# Design review of a nanobody against a KfrA domain protein

The target was a KfrA N-terminal DNA-binding domain-containing protein from Aeromonas, and the sequence used may represent just one domain of it. Its binding site combined a largely hydrophobic helical surface with the N-terminus and a loop near the C-terminus.

Target sequence: MNNNEVFKTLLHLTGCSKNKPLLLELFALGGQPEITHSLVRGWRADPASSRGTAMPDWALRAFFAGLFEYRDRQADQGVEVFCFPRDPDARCD

The binder was a 121-residue nanobody (VHH) that began as: QVQLVESGGGLVQAGGSLRLSCAASGYTDNILFMGWFRQAPGKEREGVAAMFNIGDGTLYADSVKGRFTISRDKGKNTVYLQMDSLKPEDTATYYCAALEIPSSTSTKYHWGQGTQVTVSS

The predicted pose of the binder on its target:
Amino acid sequence: MNNNEVFKTLLHLTGCSKNKPLLLELFALGGQPEITHSLVRGWRADPASSRGTAMPDWALRAFFAGLFEYRDRQADQGVEVFCFPRDPDARCD
Amino acid sequence: QVQLVESGGGLVQAGGSLRLSCAASGYTDNILFMGWFRQAPGKEREGVAAMFNIGDGTLYADSVKGRFTISRDKGKNTVYLQMDSLKPEDTATYYCAALEIPSSTSTKYHWGQGTQVTVSS
Repeated sequence: MNNNEVFKTLLHLTGCSKNKPLLLELFALGGQPEITHSLVRGWRADPASSRGTAMPDWALRAFFAGLFEYRDRQADQGVEVFCFPRDPDARCD
Repeated sequence: QVQLVESGGGLVQAGGSLRLSCAASGYTDNILFMGWFRQAPGKEREGVAAMFNIGDGTLYADSVKGRFTISRDKGKNTVYLQMDSLKPEDTATYYCAALEIPSSTSTKYHWGQGTQVTVSS
């Protein structure tokens, strides 16, 4: 289990693989506004492939920070996202 | 200040089952996932299973898929690893881990003390 696998799993769980503008917004919210689609494509590729690149810890941290920030902003507006409620007892519908 | 306490290890015959538990205490609001890693003598520690706070998502090592199930009790910040169809190669020290993303920029893994699982043939 490595950063690339964790990242790809999170993309699947959040639906961000189908929402590229949101995906980049999450990196920006996590302090990395310069992350590009090309860089993300490299992290999503098979690490053994010629296009694959290892996802560095700082990039995964930025994505996580962005997820938490986005969840909190949406929750402040009364919106629960990604089955990722701020209240751990909230229903995920 | 997250602390993890594992339980449920032991000696079991091949084909048997065990259930590991890990209880998290302290401030747990920023934990992205909790999971299980294992280390056999002479081998590197490897990830076994993880339970994400997002959508109750899970991730398994290929070697345990279909045999091990991770679950959690959301109300108690406790994760479980149900291990079925155990094999001698599953023999290892099993560690609970939690990945914390605090509101600052730091990332922190928290580790339990480990619990021994021994599968005899």

All structures and binding changes described here were predicted by computation, and none was observed experimentally.

In the starting design, the binder's Phe52, in CDR2, lay against target Val6, Thr9, Leu10 and Leu13. Binder Ile54 met target Thr14, Phe82 and Phe84, while binder Gly55 formed a backbone-to-backbone hydrogen bond with target Cys83. The binder's Leu32, Leu99 and Ile101 gathered around target Phe64, and its Phe37, Ala50 and Leu59 around target Met1. Each variant was built on, and compared with, the best design up to that point, called the working design.

## Variant 1: p.Ser104Met

Given p.Ser104Met, the model expected diminished binding. Ser104, in the binder's CDR3, had no stable contact with the target. The methionine variant could not be placed with confidence, so contacts did not explain the loss, and the starting design stayed.

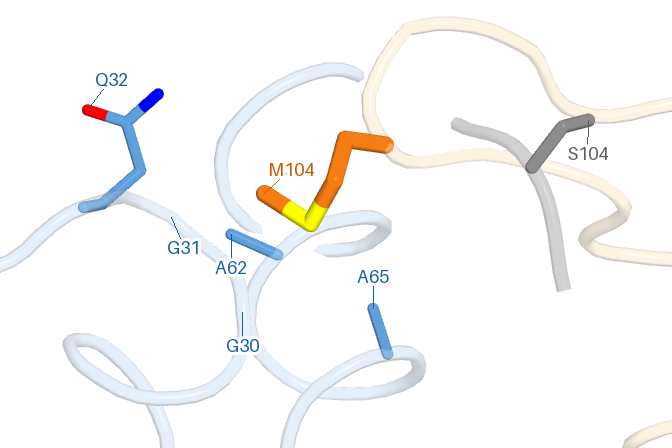
The p.Ser104Met variant laid onto the earlier pose, with the old side chain in gray, the new one in orange and target residues, including Gly30 and Ala65, in blue. Here and below, any dashes link polar atoms that lie close in one sampled model; the description keeps to bonds found in a majority of the models.

## Variant 2: p.Leu59His

When the binder took on p.Leu59His, the predicted result was a loss of binding. Leu59 in CDR2 had rested against target Met1, and the histidine variant had no reliable pose. A more polar ring was plausibly a poorer partner for methionine, and leucine was retained.

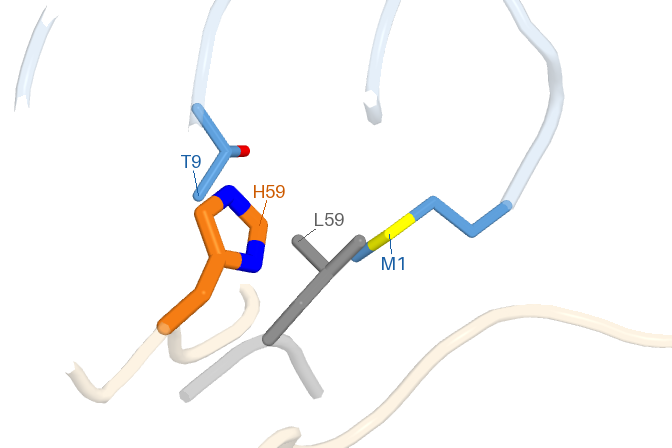
The p.Leu59His swap beside target Met1 and Thr9.

## Variant 3: p.Gly57Met

With p.Gly57Met swapped in, the nanobody ended up a far weaker binder in the prediction. Gly57 in CDR2 had only grazed target Leu13, and with methionine there the binding geometry became uncertain. The light contact may have concealed a lack of room for a side chain. The swap was dropped.

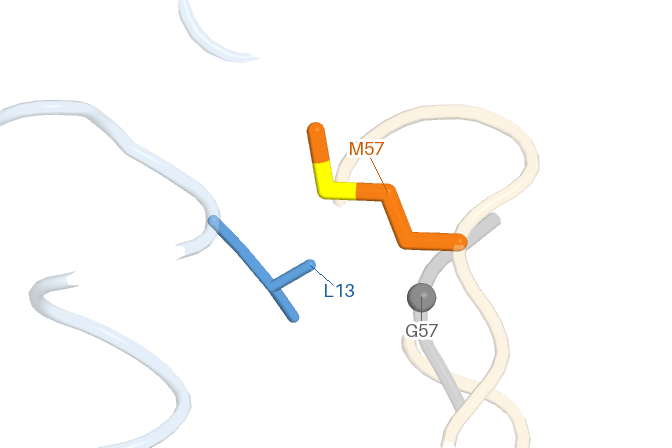
The p.Gly57Met swap beside target Leu13.

## Variant 4: p.Asn53Asp and p.Gly57Phe

When p.Asn53Asp and p.Gly57Phe were applied, modelled binding weakened sharply. These CDR2 positions had lightly touched target Cys83 and Leu13, respectively, and no dependable pose emerged afterwards. Either the new negative charge or the bulky ring could have disturbed the loop. Neither swap was kept.

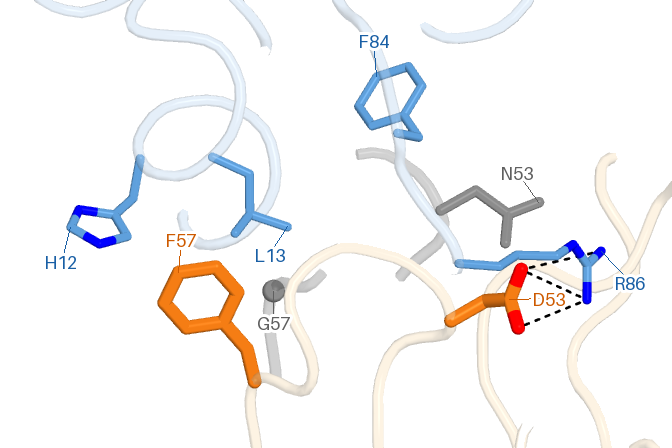
The p.Gly57Phe and p.Asn53Asp swaps with target His12, Leu13, Phe84 and Arg86.

## Variant 5: p.Gly57Ser

The prediction for p.Gly57Ser was that it made the nanobody bind far worse. Even this small, polar replacement for the glycine beside target Leu13 left the pose unresolved. That suggested either very tight space or a backbone conformation that only glycine adopts easily. Glycine stayed.

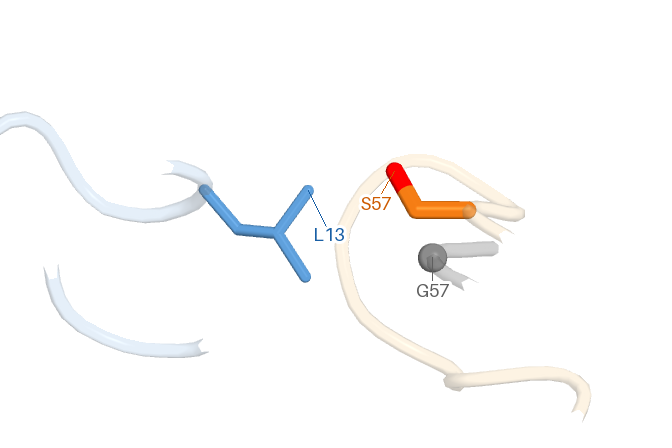
The p.Gly57Ser swap beside target Leu13.

## Variant 6: p.Ile54Val and p.Gly57Met

Given p.Ile54Val with p.Gly57Met, the model expected greatly diminished binding. Valine shortened the CDR2 side chain that had met target Thr14, Phe82 and Phe84, methionine replaced the glycine near target Leu13, and the complex could not be modelled confidently. Since p.Gly57Met alone had already caused a large predicted loss, the discarded pair revealed little about valine.

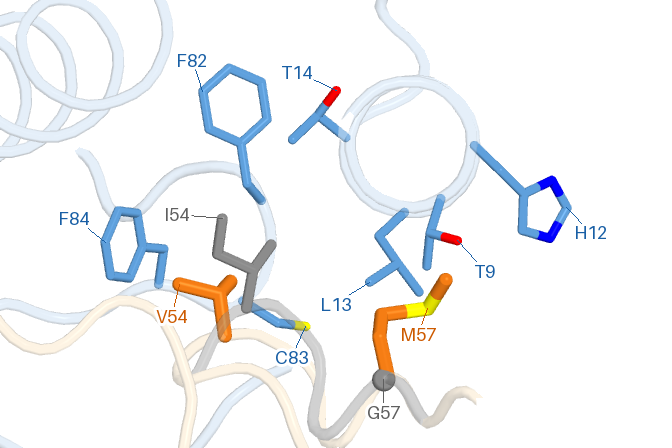
The p.Ile54Val and p.Gly57Met variant laid onto the earlier pose, with target residues including Leu13, Thr14, Phe82 and Phe84.

## Variant 7: p.Asp29Arg and p.Thr105Asp

When the binder took on p.Asp29Arg and p.Thr105Asp, the result was an improvement in predicted binding, and this became the working design. In CDR1, Asp29 had only brushed target Phe68. Arg29 made a backbone hydrogen bond to target Arg71 and a salt bridge with target Asp72, and it lay against target Arg86, although this put its positive charge near both arginines. In CDR3, position 105 went from no lasting contact to a faint one with target Arg61.

The pose also shifted, bringing binder Tyr27 onto target Pro88 and taking binder Phe37 off target Met1. Closer engagement of CDR1 with the C-terminal loop was a plausible source of the gain, but neither swap could be credited alone.

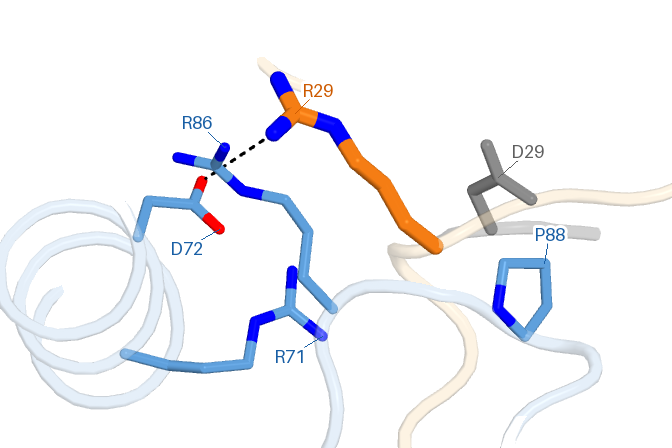
The p.Asp29Arg swap with target Arg71, Asp72, Arg86 and Pro88.

## Variant 8: p.Ala50Leu

With p.Ala50Leu swapped in, the nanobody came out a stronger predicted binder, and the swap was carried forward. In the shifted pose, Ala50 in CDR2 scarcely reached target Met1, whereas leucine packed against it. The longer hydrophobic side chain probably filled a gap beside the methionine.

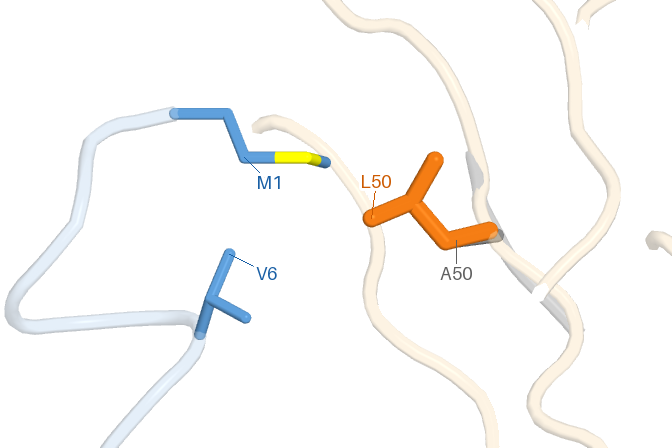
The p.Ala50Leu swap with target Met1 and Val6.

## Variant 9: p.Asn30Glu

When p.Asn30Glu was applied, computed binding weakened, so asparagine stayed. Asn30 in CDR1 had skimmed target Phe68 and Arg71. Glutamate packed against the former and formed a salt bridge with the latter, but also approached the negative charge of target Asp72.

Binder Pro102 gained contact with target Phe64 and Ala65, while binder Tyr27 left target Pro88 and binder Arg29 lost its hydrogen bond to target Arg71. Repulsion and the disturbance of CDR1 may have outweighed the new salt bridge.

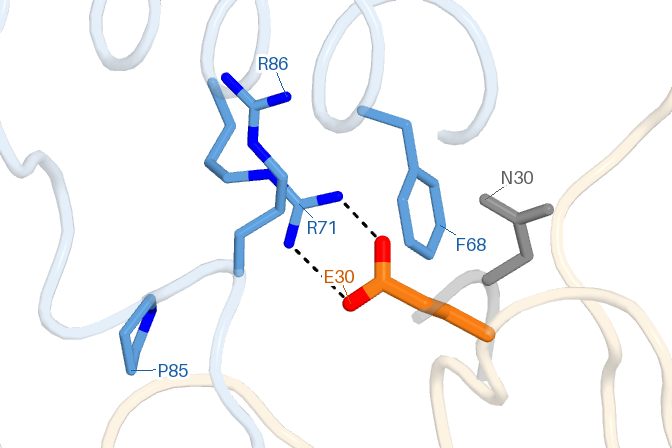
The p.Asn30Glu swap with target Phe68, Arg71, Pro85 and Arg86.

## Variant 10: p.Ser104Met

On this background, p.Ser104Met was predicted to make the nanobody bind better, and it joined the working design. Ser104 in CDR3 now lay just within reach of target Gly30 and Ala65, and methionine settled against Gly30. Glycine leaves a helix surface exposed, which a flexible nonpolar side chain can cover.

The same swap had lowered predicted binding in variant 1. The intervening swaps and the shift in pose had presumably given methionine a surface to reach.

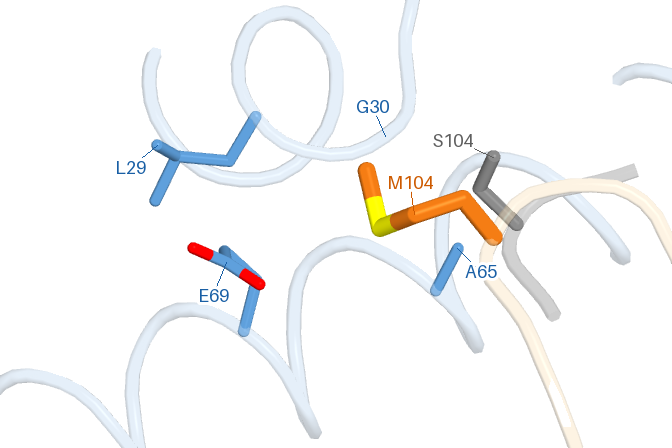
The p.Ser104Met swap with target Leu29, Gly30, Ala65 and Glu69.

## Variant 11: p.Asn30Met and p.Met104Leu

Given p.Asn30Met and p.Met104Leu, the model expected diminished binding, and both were set aside. In CDR1, Met30 packed against target Phe68, which asparagine had only grazed. In CDR3, Leu104 covered target Gly30 as methionine had. These contacts did not explain the loss or show which swap caused it.

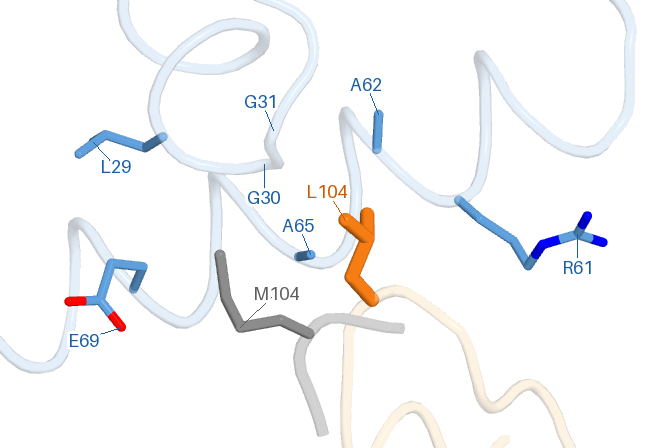
The p.Met104Leu swap with target residues including Leu29, Gly30, Arg61 and Ala65.

## Variant 12: p.Leu59Ile

When the binder took on p.Leu59Ile, the predicted result was a large loss of binding. Leu59 in CDR2 by now spanned target Met1, Glu5 and Val6, and isoleucine no longer packed against Val6. Binder Leu32 also lost target Leu10, although binder Ile54 gained target Thr14. Isoleucine is similarly hydrophobic but branches closer to the backbone, so shape seemed to matter here. Leucine stayed.

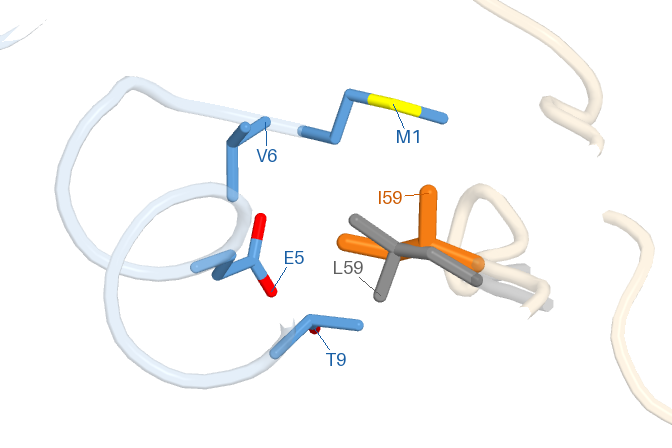
The p.Leu59Ile swap with target Met1, Glu5, Val6 and Thr9.

## Variant 13: p.Arg29Asp and p.Thr107Ala

With p.Arg29Asp and p.Thr107Ala swapped in, the nanobody ended up a weaker binder in the model, and neither was kept. Asp29 in CDR1 preserved the backbone hydrogen bond to target Arg71 and the packing against target Arg86, and replaced the like-charge pairings with a salt bridge to Arg71. Ala107 in CDR3 still met target Arg61, as threonine had.

Elsewhere, binder Ile54 gained target Thr14, and binder Ile101 and Met104 gained target Ala65. These apparently favorable contacts did not account for the outcome, and the two swaps could not be separated.

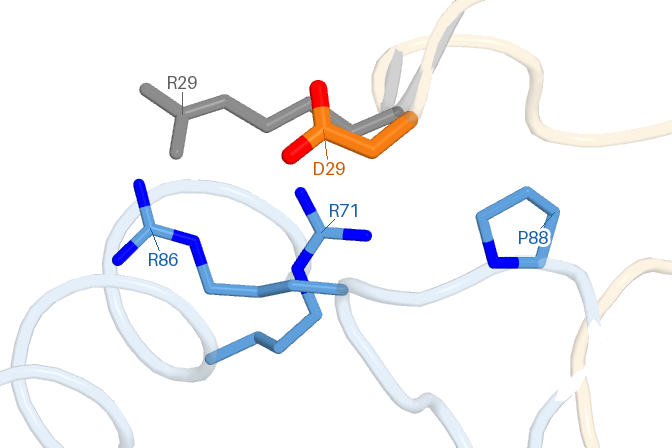
The p.Arg29Asp swap with target Arg71, Arg86 and Pro88.

## Variant 14: p.Leu59Trp

When p.Leu59Trp was applied, the predicted hold on the target weakened greatly, and the swap was rejected. Tryptophan kept target Met1 but gave up leucine's contacts with target Glu5 and Val6. New packing of binder Phe37 on target Met1 and binder Met104 on target Ala65 did not compensate. As with isoleucine, Val6 was lost, suggesting that leucine fitted the start of this helix particularly well.

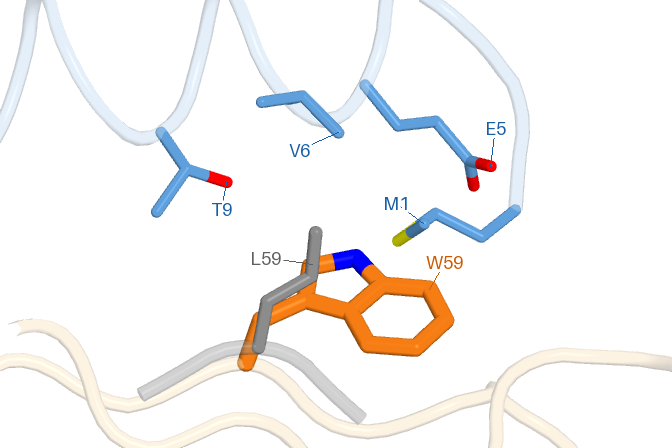
The p.Leu59Trp swap with target Met1, Glu5, Val6 and Thr9.

## Variant 15: p.Tyr27Asn and p.Gly57Ala

Together, p.Tyr27Asn and p.Gly57Ala were predicted to make the nanobody bind far worse, and both were dropped. In CDR1, asparagine lost the tyrosine ring's contact with target Pro88. In CDR2, Ala57 pressed on target Leu13 where glycine had hardly touched it, and binder Asn30 gained packing against target Phe68. The result matched the other replacements of Gly57, although removing the tyrosine may also have contributed.

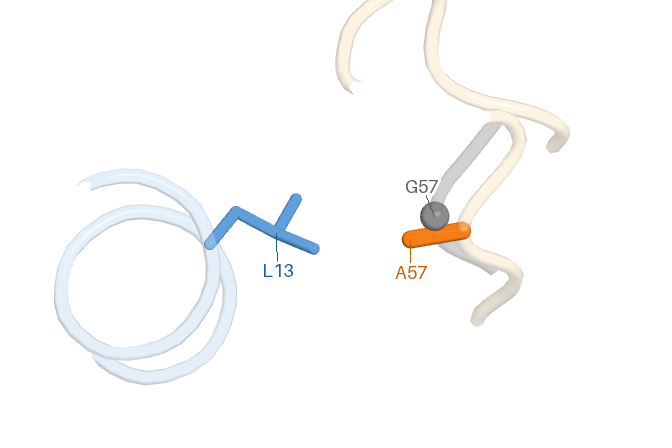
The p.Gly57Ala swap beside target Leu13.

## Variant 16: p.Ser106Tyr

Given p.Ser106Tyr, the model expected essentially unaltered binding, and serine was retained. Both residues at this CDR3 position made only glancing contact with target Arg61, although binder Met104 gained target Ala65 in the variant. The larger ring apparently found little extra surface to cover.

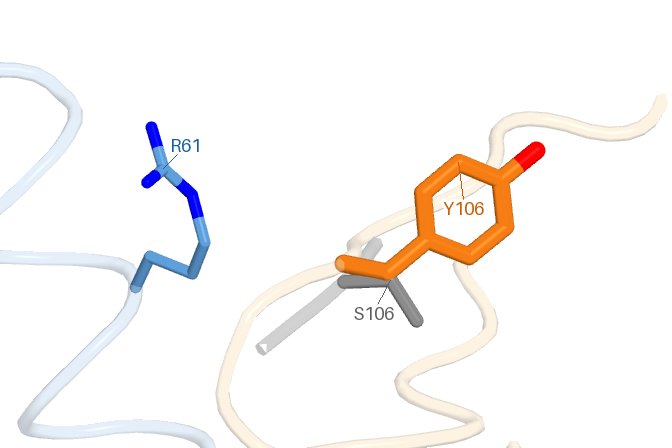
The p.Ser106Tyr swap beside target Arg61.

## Variant 17: p.Asn53Leu and p.Thr107Trp

When the binder took on p.Asn53Leu and p.Thr107Trp, the computed result was a loss of binding, so the working design stood. Position 53 in CDR2 remained in light contact with target Cys83 and Phe84, exchanging target Pro85 for Pro88. In CDR3, Trp107 spread beyond threonine's partner, target Arg61, onto target Asp57, Leu60 and Phe64. Binder Ile54, however, lost target Leu13. Disturbed CDR2 packing may have outweighed the broader CDR3 contact, but neither swap was tested alone.

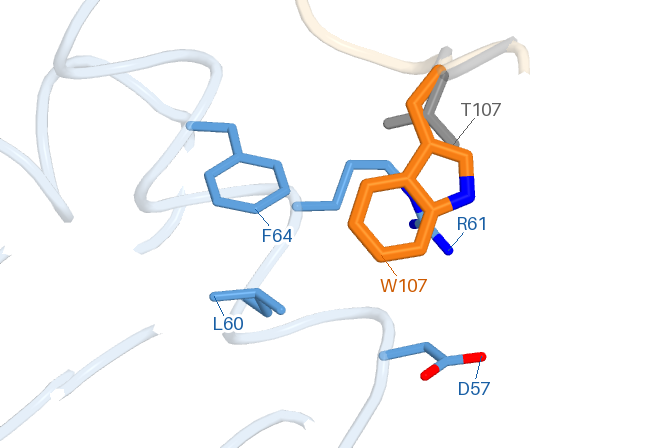
The p.Thr107Trp swap with target Asp57, Leu60, Arg61 and Phe64.

## The resulting design: p.Asp29Arg, p.Ala50Leu, p.Ser104Met and p.Thr105Asp

The best design overall was variant 10, which carried these four swaps. It was predicted to bind far better than the starting design, and its interface was modelled with confidence.

Final sequence: QVQLVESGGGLVQAGGSLRLSCAASGYTRNILFMGWFRQAPGKEREGVALMFNIGDGTLYADSVKGRFTISRDKGKNTVYLQMDSLKPEDTATYYCAALEIPSMDSTKYHWGQGTQVTVSS

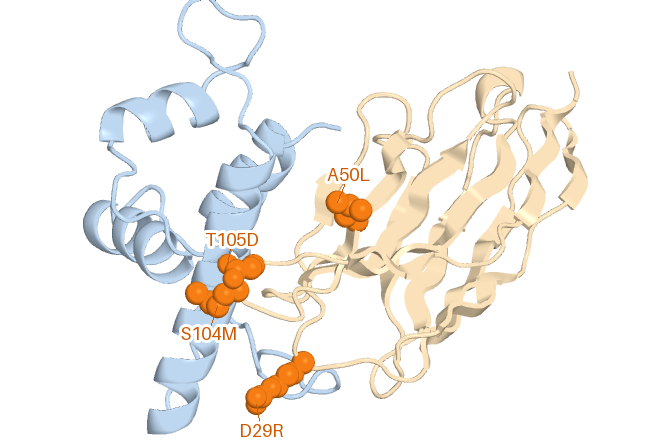
The whole final complex, with the target in pale blue, the binder in pale orange and the side chains that differ from the start as orange spheres.

## What the predictions favored for this target

The predictions favored a mainly hydrophobic interface built around CDR2. The binder's aromatic Phe52 covered the target's first helix, its aliphatic Ile54 joined target Leu13 to Phe82 and Phe84, and its Gly55 hydrogen-bonded to the backbone of target Cys83. Binder Leu32, Leu99 and Ile101 supplied aliphatic packing for the patch formed by target Phe64 and Phe68. None of these positions was varied alone, so their roles were inferred from the structures.

Single swaps gave firmer support for glycine at binder position 57, leucines at 50 and 59 against the target's N-terminus, and methionine at 104 once target Gly30 was within reach. Binder Arg29 and Asp105 were favored as a pair. In the final model, Arg29 kept its contacts with target Arg71 and Arg86 but not the salt bridge to Asp72, while binder Tyr27 lay on target Pro88 and binder Thr107 on target Arg61.

The predictions argued most strongly against adding a side chain at binder position 57 or reshaping Leu59. They also disfavored glutamate at binder position 30 and gave no reward for tyrosine at 106. Added salt bridges or broader packing were not enough in themselves, and the favored designs filled small gaps while preserving the CDR2 core.